Researcher: The target is a bacterial HTH merR-type domain-containing protein: MHVQNYTPGEILEKVGKGLNRDKLAYFVREGYLQPQKVQRGGQVYKYYLESDLWILDRAMMYMEKYQTRPRAAFERARQEFQQTELKLE

The starting minibinder is: DEEEEEEERLFQALKREARELLAELRRAVRRARSARAKLRILRRFRRRFRILRRKFGGSGSIRANAIFALVERFFERLQRRLREEEEAEQ

Predicted starting complex, target first:
């Protein structure tokens, strides 16, 4: 319930902003996102957390609006999430 | 752009109110004398949080939904710990 897991398709739908399967695969290949892998019925499925959704959405905003390089954009977005999480705990 | 500013404003307000609610919860739980009393306090604060979710929910904001998920995870962990404490007190 509270740890919402998202499929790649759900990520594409929720983020929008010109995100497509190729870009998402690129970000995962580069290590900017690390989806959880679950084996079911001989297949390996990728799932994303709520934090991944936040980080991706904000990173794409930074790349788009401020022309931030991808690695720096994801680092910034991850820092934002961590700071928000810390303030709540 | 106007919608982005609105989302930022609502997000900052939500973050502030969630932090305050959790700080209040922590103080109340520290003062409680038993696990059972702490569980009653937690139930009260979960009800208050539902009101906060209604106030800030419905925008589709990715960040707002993440705040809701973080707080619910905290509630679930605390509830599990307190139920274990209650059982040990028996």

Modeller: All structures and binding outcomes here are predictions, with no measurements behind them.

Researcher: Is any binding penalty predicted from Ala66Val in the binder?

Modeller: None; it's a large bonus, and this candidate becomes the reference, the design to beat. Ala66, in the binder's third helix, touches only target Trp54. Valine also reaches target Glu50 and Phe81, so its extra methyl groups probably fill spare room beside the aromatic rings.

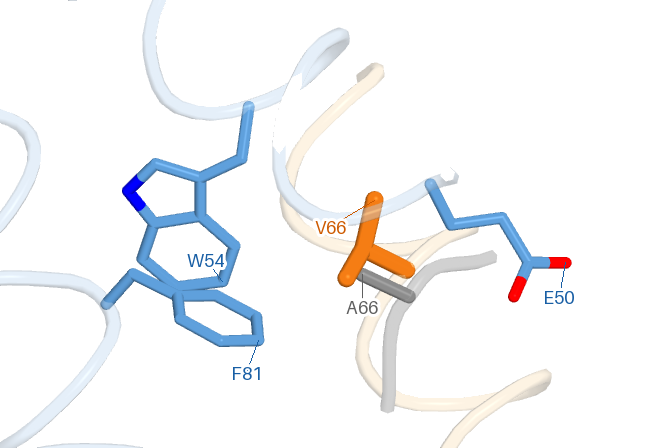
Ala66Val with target Glu50, Trp54 and Phe81; old side chains are gray, new ones orange and target residues blue. Dashes in these pictures mark polar contacts in a single prediction; the text goes by what most predictions agree on, which may be fewer bonds.

Researcher: Are Arg63Tyr, Arg73Phe and Glu76Arg together expected to enhance or reduce affinity?

Modeller: To reduce it sharply. In the reference's third helix, Arg63 lies against target Trp54 and Arg58, Arg73 forms a salt bridge with target Glu50, and Glu76 grazes target His2. Phenylalanine cannot keep that bridge, but the candidate has no reliable placement, and I can't single out one substitution.

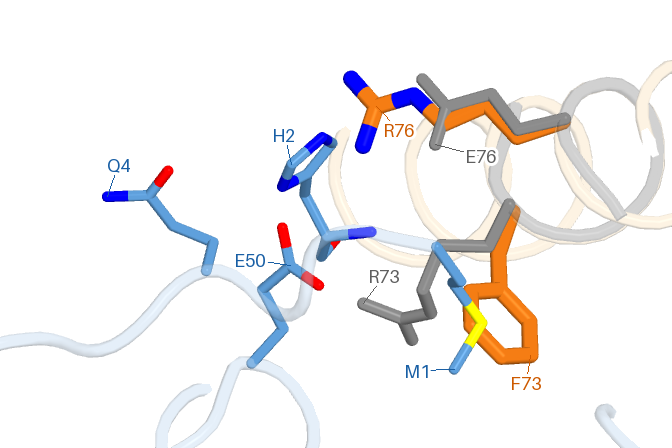
Arg73Phe and Glu76Arg, overlaid on the reference pose, with target Met1, His2, Gln4 and Glu50.

Researcher: Should I expect Arg80Ile to boost binding?

Modeller: No, expect essentially no change. Arg80, late in the third helix, only brushes target Met1, and isoleucine finds no lasting partner. Elsewhere, binder Arg26 loses its hydrogen bonds to the target's tail while other contacts form nearby, suggesting those bonds are replaceable.

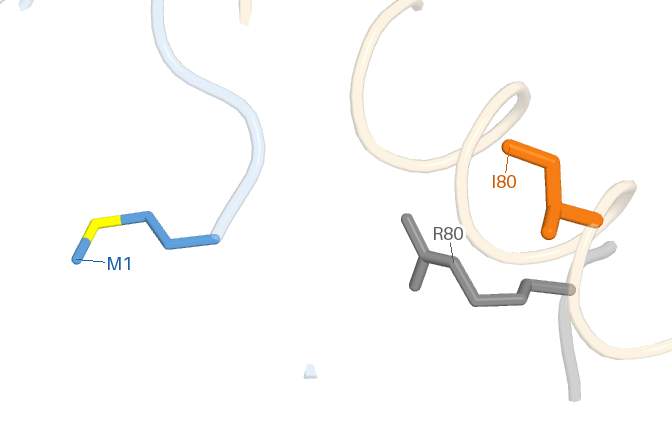
Arg80Ile with target Met1.

Researcher: Does Glu8Asp retain, exceed or fall short of the reference's predicted binding?

Modeller: It retains it. Glu8, in the first helix, hardly reaches target Arg58. The shorter aspartate keeps the charge but loses that marginal contact, which apparently contributes little.

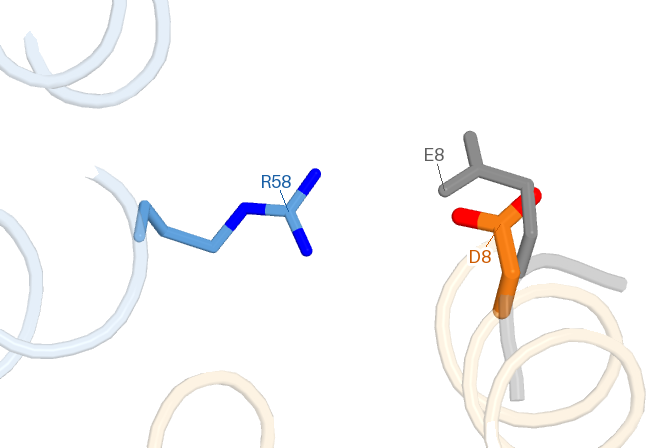
Glu8Asp with target Arg58.

Researcher: I'm deciding whether to order the candidate with Arg26Trp, Ile62Leu and Ala69Lys. Does it bind better or worse than the reference?

Modeller: Worse; predicted binding drops. In the first helix, Trp26 hydrogen-bonds to the target backbone at Lys87, where arginine bonded at Leu88 and Glu89. In the third, Leu62 keeps target Leu53 and Asp57 but loses Val15. Ala69 simply rested on target Glu50; lysine adds a salt bridge there and a hydrogen bond to target Tyr6, but approaches the target's positive Lys14. Binder Leu70 also loses target Leu88, so weaker packing may outweigh the polar gains.

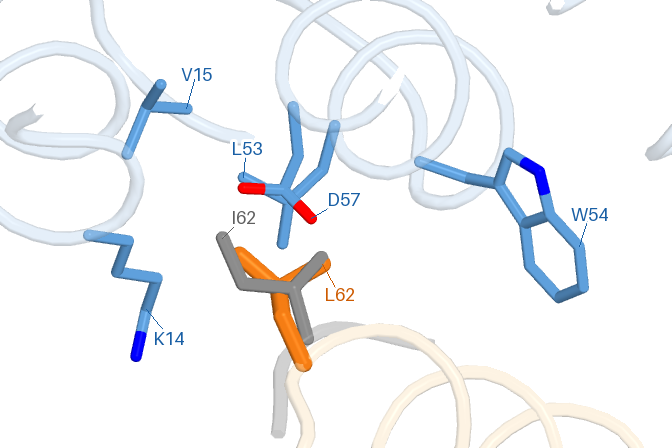
Ile62Leu with target Lys14, Val15, Leu53, Trp54 and Asp57.

Researcher: Any binding penalty from Arg77Lys?

Modeller: None is predicted, and no bonus either. Both side chains are positive, and neither keeps a steady hold on the target from this third-helix position.

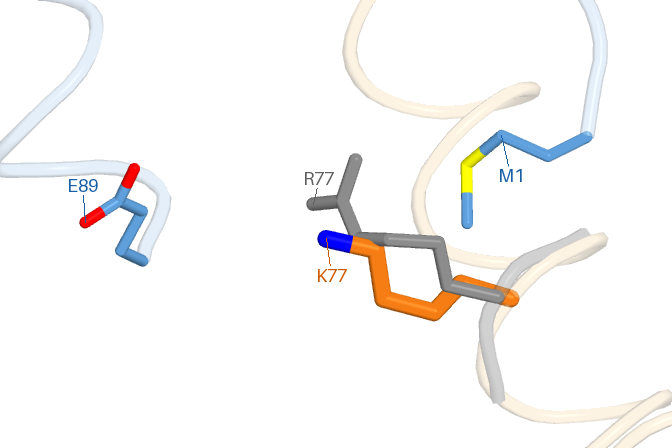
Arg77Lys with target Met1 and Glu89.

Researcher: Is combining Glu8His, Lys15Asp and Leu70Gln expected to enhance or reduce affinity?

Modeller: To reduce it greatly. His8 makes no lasting contact, and Asp15, also in the first helix, only skims target Thr84, which lysine rested against. Leu70, in the third helix, sits against target Phe81, Glu85 and Leu88, while glutamine scarcely touches them. A polar amide on that largely hydrophobic patch is my main suspect, though it isn't tested alone.

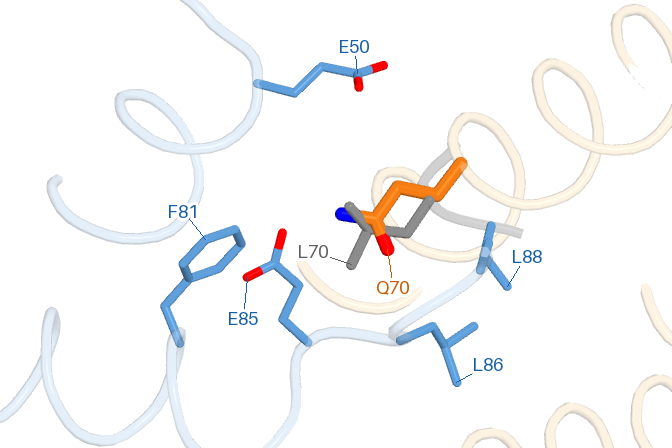
Leu70Gln with target Glu50, Phe81, Glu85, Leu86 and Leu88.

Researcher: Should I expect Ile62Phe to boost binding?

Modeller: No, expect a steep decline. Ile62 nestles among target Val15, Leu53 and Asp57, and with phenylalanine the binder has no dependable pose. The site may be too tight for a rigid ring. The earlier leucine also lost a contact here, so shape seems to matter beyond hydrophobicity.

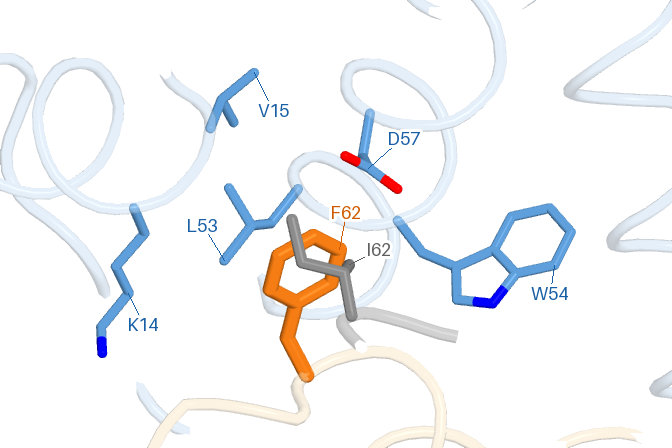
Ile62Phe with target Lys14, Val15, Leu53, Trp54 and Asp57.

Researcher: With Arg26Lys, Val66Gln and Arg73Glu, is the reference's binding retained, exceeded or missed?

Modeller: Missed by a wide margin in the prediction, with no trustworthy docking to inspect. Glutamine would put a polar group where valine meets target Trp54 and Phe81, and Glu73 would face target Glu50 with a like charge instead of a salt bridge. Either could hurt, and Lys26 may also alter the hydrogen bonds to the target's tail.

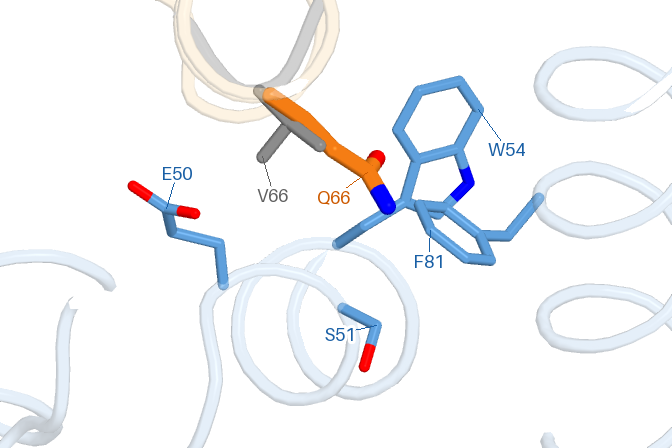
Val66Gln, overlaid on the reference pose, with target Glu50, Ser51, Trp54 and Phe81.

Researcher: If I order the Arg63Gln candidate, should it bind better or worse?

Modeller: Much worse, by prediction, and its position on the target becomes uncertain. Arg63 sits near the target's positive Arg58, so removing its charge might look helpful. But it also lies against target Trp54, and arginine's long chain and flat, charged tip suit an aromatic ring. Glutamine probably cannot replace that interaction.

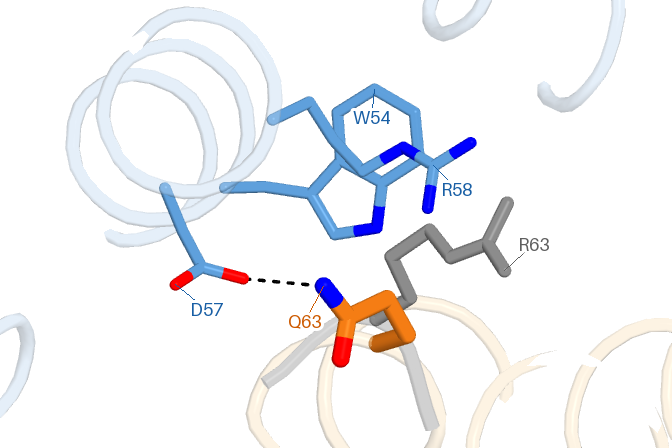
Arg63Gln with target Trp54, Asp57 and Arg58.

Researcher: Any binding penalty from Val66Ile, Arg73Gly and Arg77Val?

Modeller: Yes, a heavy predicted penalty. Ile66 keeps target Glu50 and Trp54 but trades Phe81 for Leu53. Gly73 gives up the salt bridge to target Glu50 and may loosen the helix. Val77 gains a contact with target Met1, evidently too little to compensate. The individual effects can't be separated.

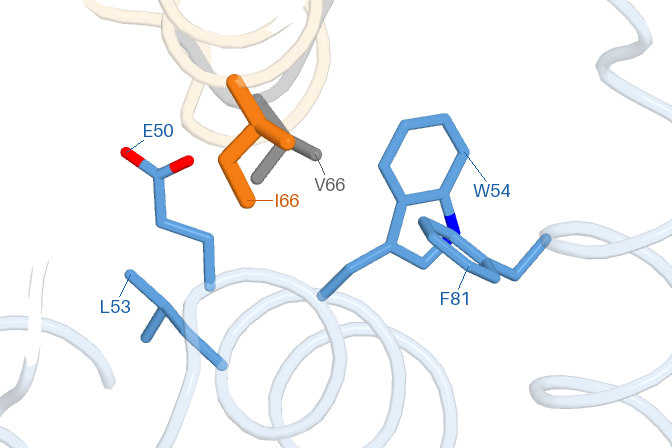
Val66Ile with target Glu50, Leu53, Trp54 and Phe81.

Researcher: Are Ala18Thr, Ile62Phe and Arg63Ala expected to enhance or reduce affinity?

Modeller: To reduce it severely, leaving no credible pose. Ala18, in the first helix, only grazes target Leu88, and threonine's effect is unknown. Ile62Phe is already damaging alone, and alanine would remove most of Arg63's surface against target Trp54.

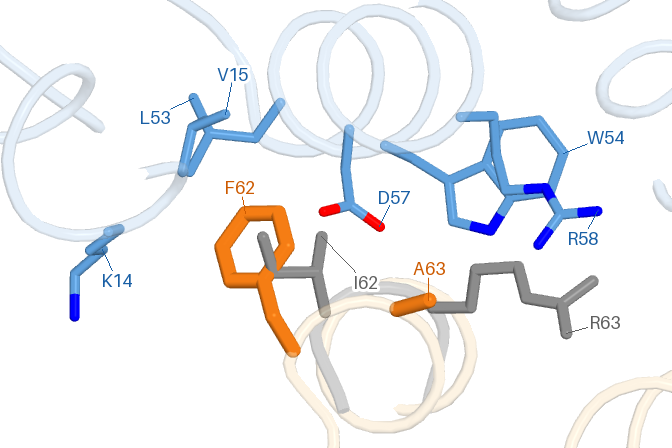
Ile62Phe and Arg63Ala with target Lys14, Val15, Leu53, Trp54, Asp57 and Arg58.

Researcher: Should I expect Arg80Ala to boost binding?

Modeller: No, expect about the same. The faint contact with target Met1 disappears, as with isoleucine, suggesting that this position lies outside the working interface.

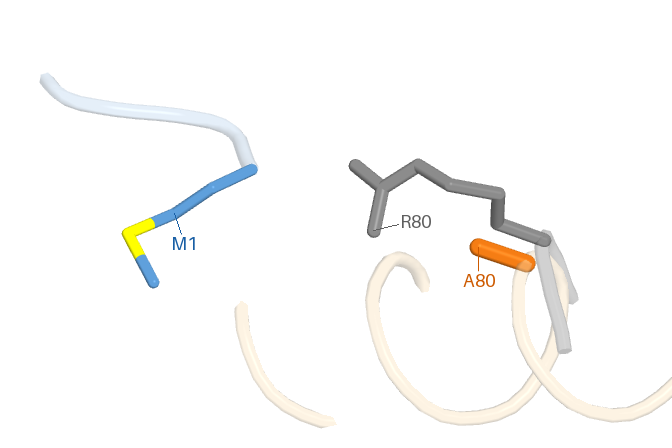
Arg80Ala with target Met1.

Researcher: Does Phe74Ile retain, exceed or fall short of the reference's binding?

Modeller: It exceeds it in the prediction and becomes the new reference, alongside Ala66Val. Phe74, in the third helix, has no stable target contact, whereas isoleucine settles against target Leu88. Binder Arg77 also gains a salt bridge with target Glu89. The smaller, branched side chain may let the target's tail lie closer.

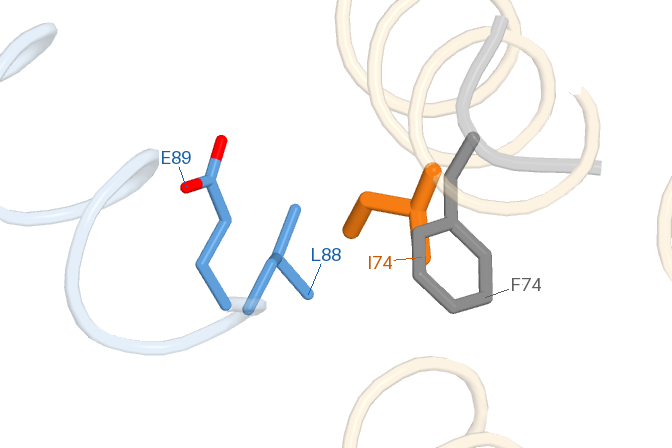
Phe74Ile with target Leu88 and Glu89.

Researcher: Would an order with Arg63Tyr, Ala69Lys and Arg77Lys give me better or worse binding?

Modeller: Far worse predicted binding, with no convincing placement. The reference has Arg63 on target Trp54, Ala69 on target Glu50 and Arg77 paired with target Glu89. Arg77Lys was harmless before, but that salt bridge was absent then. I can't apportion the loss, although every candidate replacing Arg63 has fared badly.

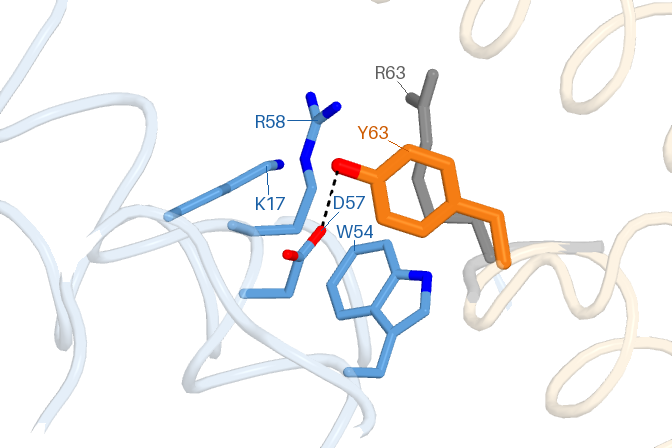
Arg63Tyr with target Lys17, Trp54, Asp57 and Arg58.

Researcher: Any binding penalty from Leu70Asn?

Modeller: Yes, a large one is predicted. Leucine's packing against target Phe81, Glu85 and Leu88 is lost. Asparagine instead touches target Leu86 and hydrogen-bonds to its backbone, and the binder shifts. That bond apparently cannot repay the lost hydrophobic contact, which fits the earlier result involving glutamine.

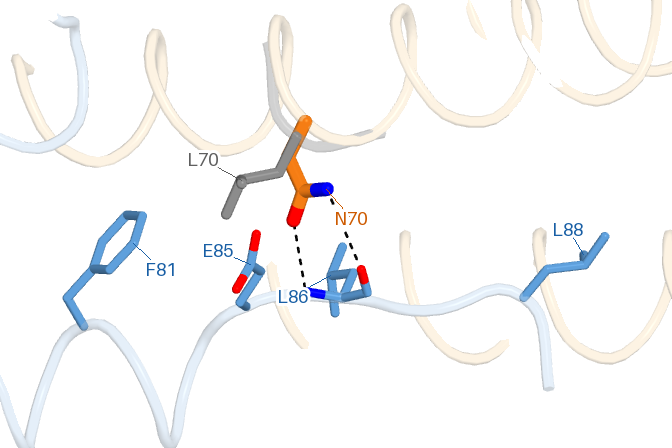
Leu70Asn with target Phe81, Glu85, Leu86 and Leu88.

Researcher: Is Glu76Asp expected to enhance or reduce affinity?

Modeller: Neither. Glu76 rests on target Met1 in this reference, while the shorter aspartate just brushes target His2. Binder Arg73 also picks up His2, so this looks like an even exchange at the interface's edge.

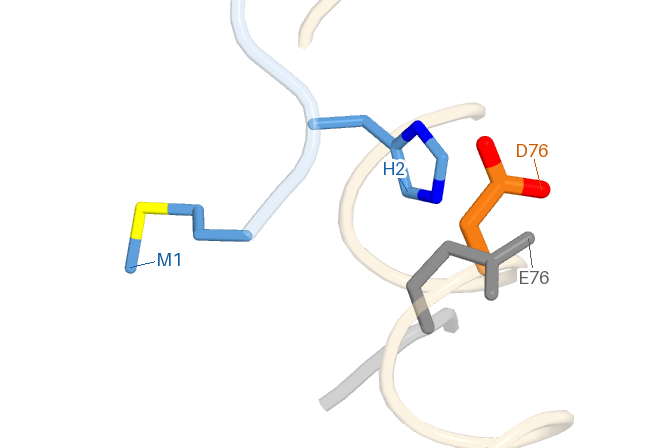
Glu76Asp with target Met1 and His2.

Researcher: Should I expect a boost from Lys15Leu, Arg53Lys and Glu76Asp together?

Modeller: Yes, a boost is likely, and this candidate becomes the reference. Leu15 contacts target Leu88, where lysine lay on Thr84, and binder Val71 joins it. Asp76 leaves target Met1 to hydrogen-bond with His2. Position 53, in the binder's second helix, has no steady target contact before or after. Since Glu76Asp alone was neutral, extra hydrophobic packing from Leu15 is a plausible cause, but nothing isolates it.

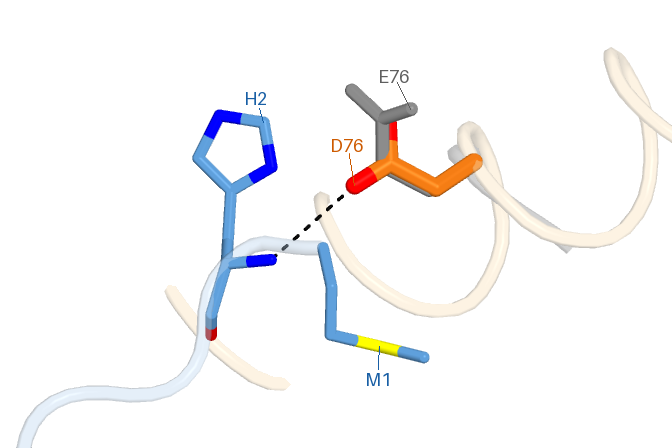
Glu76Asp with target Met1 and His2.

Researcher: Which design comes out best overall?

Modeller: That last candidate, carrying Lys15Leu, Arg53Lys, Ala66Val, Phe74Ile and Glu76Asp. Its predicted binding is far better than the starting design's, with a confidently modelled interface. Its sequence is: DEEEEEEERLFQALLREARELLAELRRAVRRARSARAKLRILRRFRRRFRILKRKFGGSGSIRANVIFALVERIFDRLQRRLREEEEAEQ

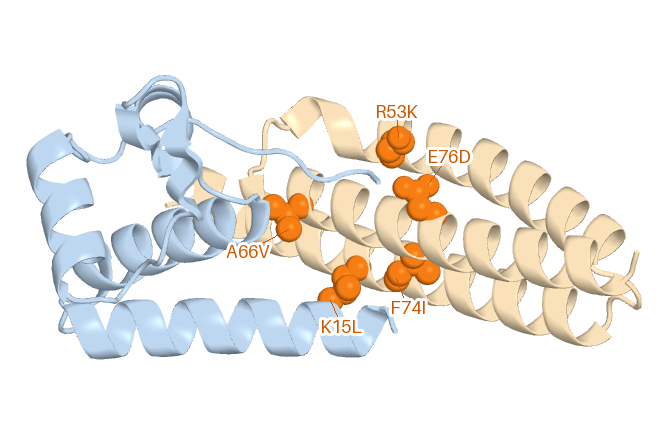
The final complex, with the target pale blue, the binder pale orange and side chains that differ from the start as orange spheres.

Researcher: What does this target want from a binder?

Modeller: The predictions favor close packing on two neighboring patches. Around target Leu53, Trp54 and Phe81, they favor isoleucine at binder position 62, arginine at 63 and valine at 66. Around target Leu88, they favor aliphatic side chains: Leu70 and Ile74, supported by Leu22, Val71 and probably Leu15. Binder positions 8 and 80 tolerate the changes tried, and 76 accepts either acid.

They argue against a bulky ring at 62, replacing Arg63, or a polar side chain at 70. Less certainly, since these changes come only in combinations, they discourage glutamine at 66 and replacing Arg73. New hydrogen bonds or salt bridges don't appear to compensate for disturbing the central packing.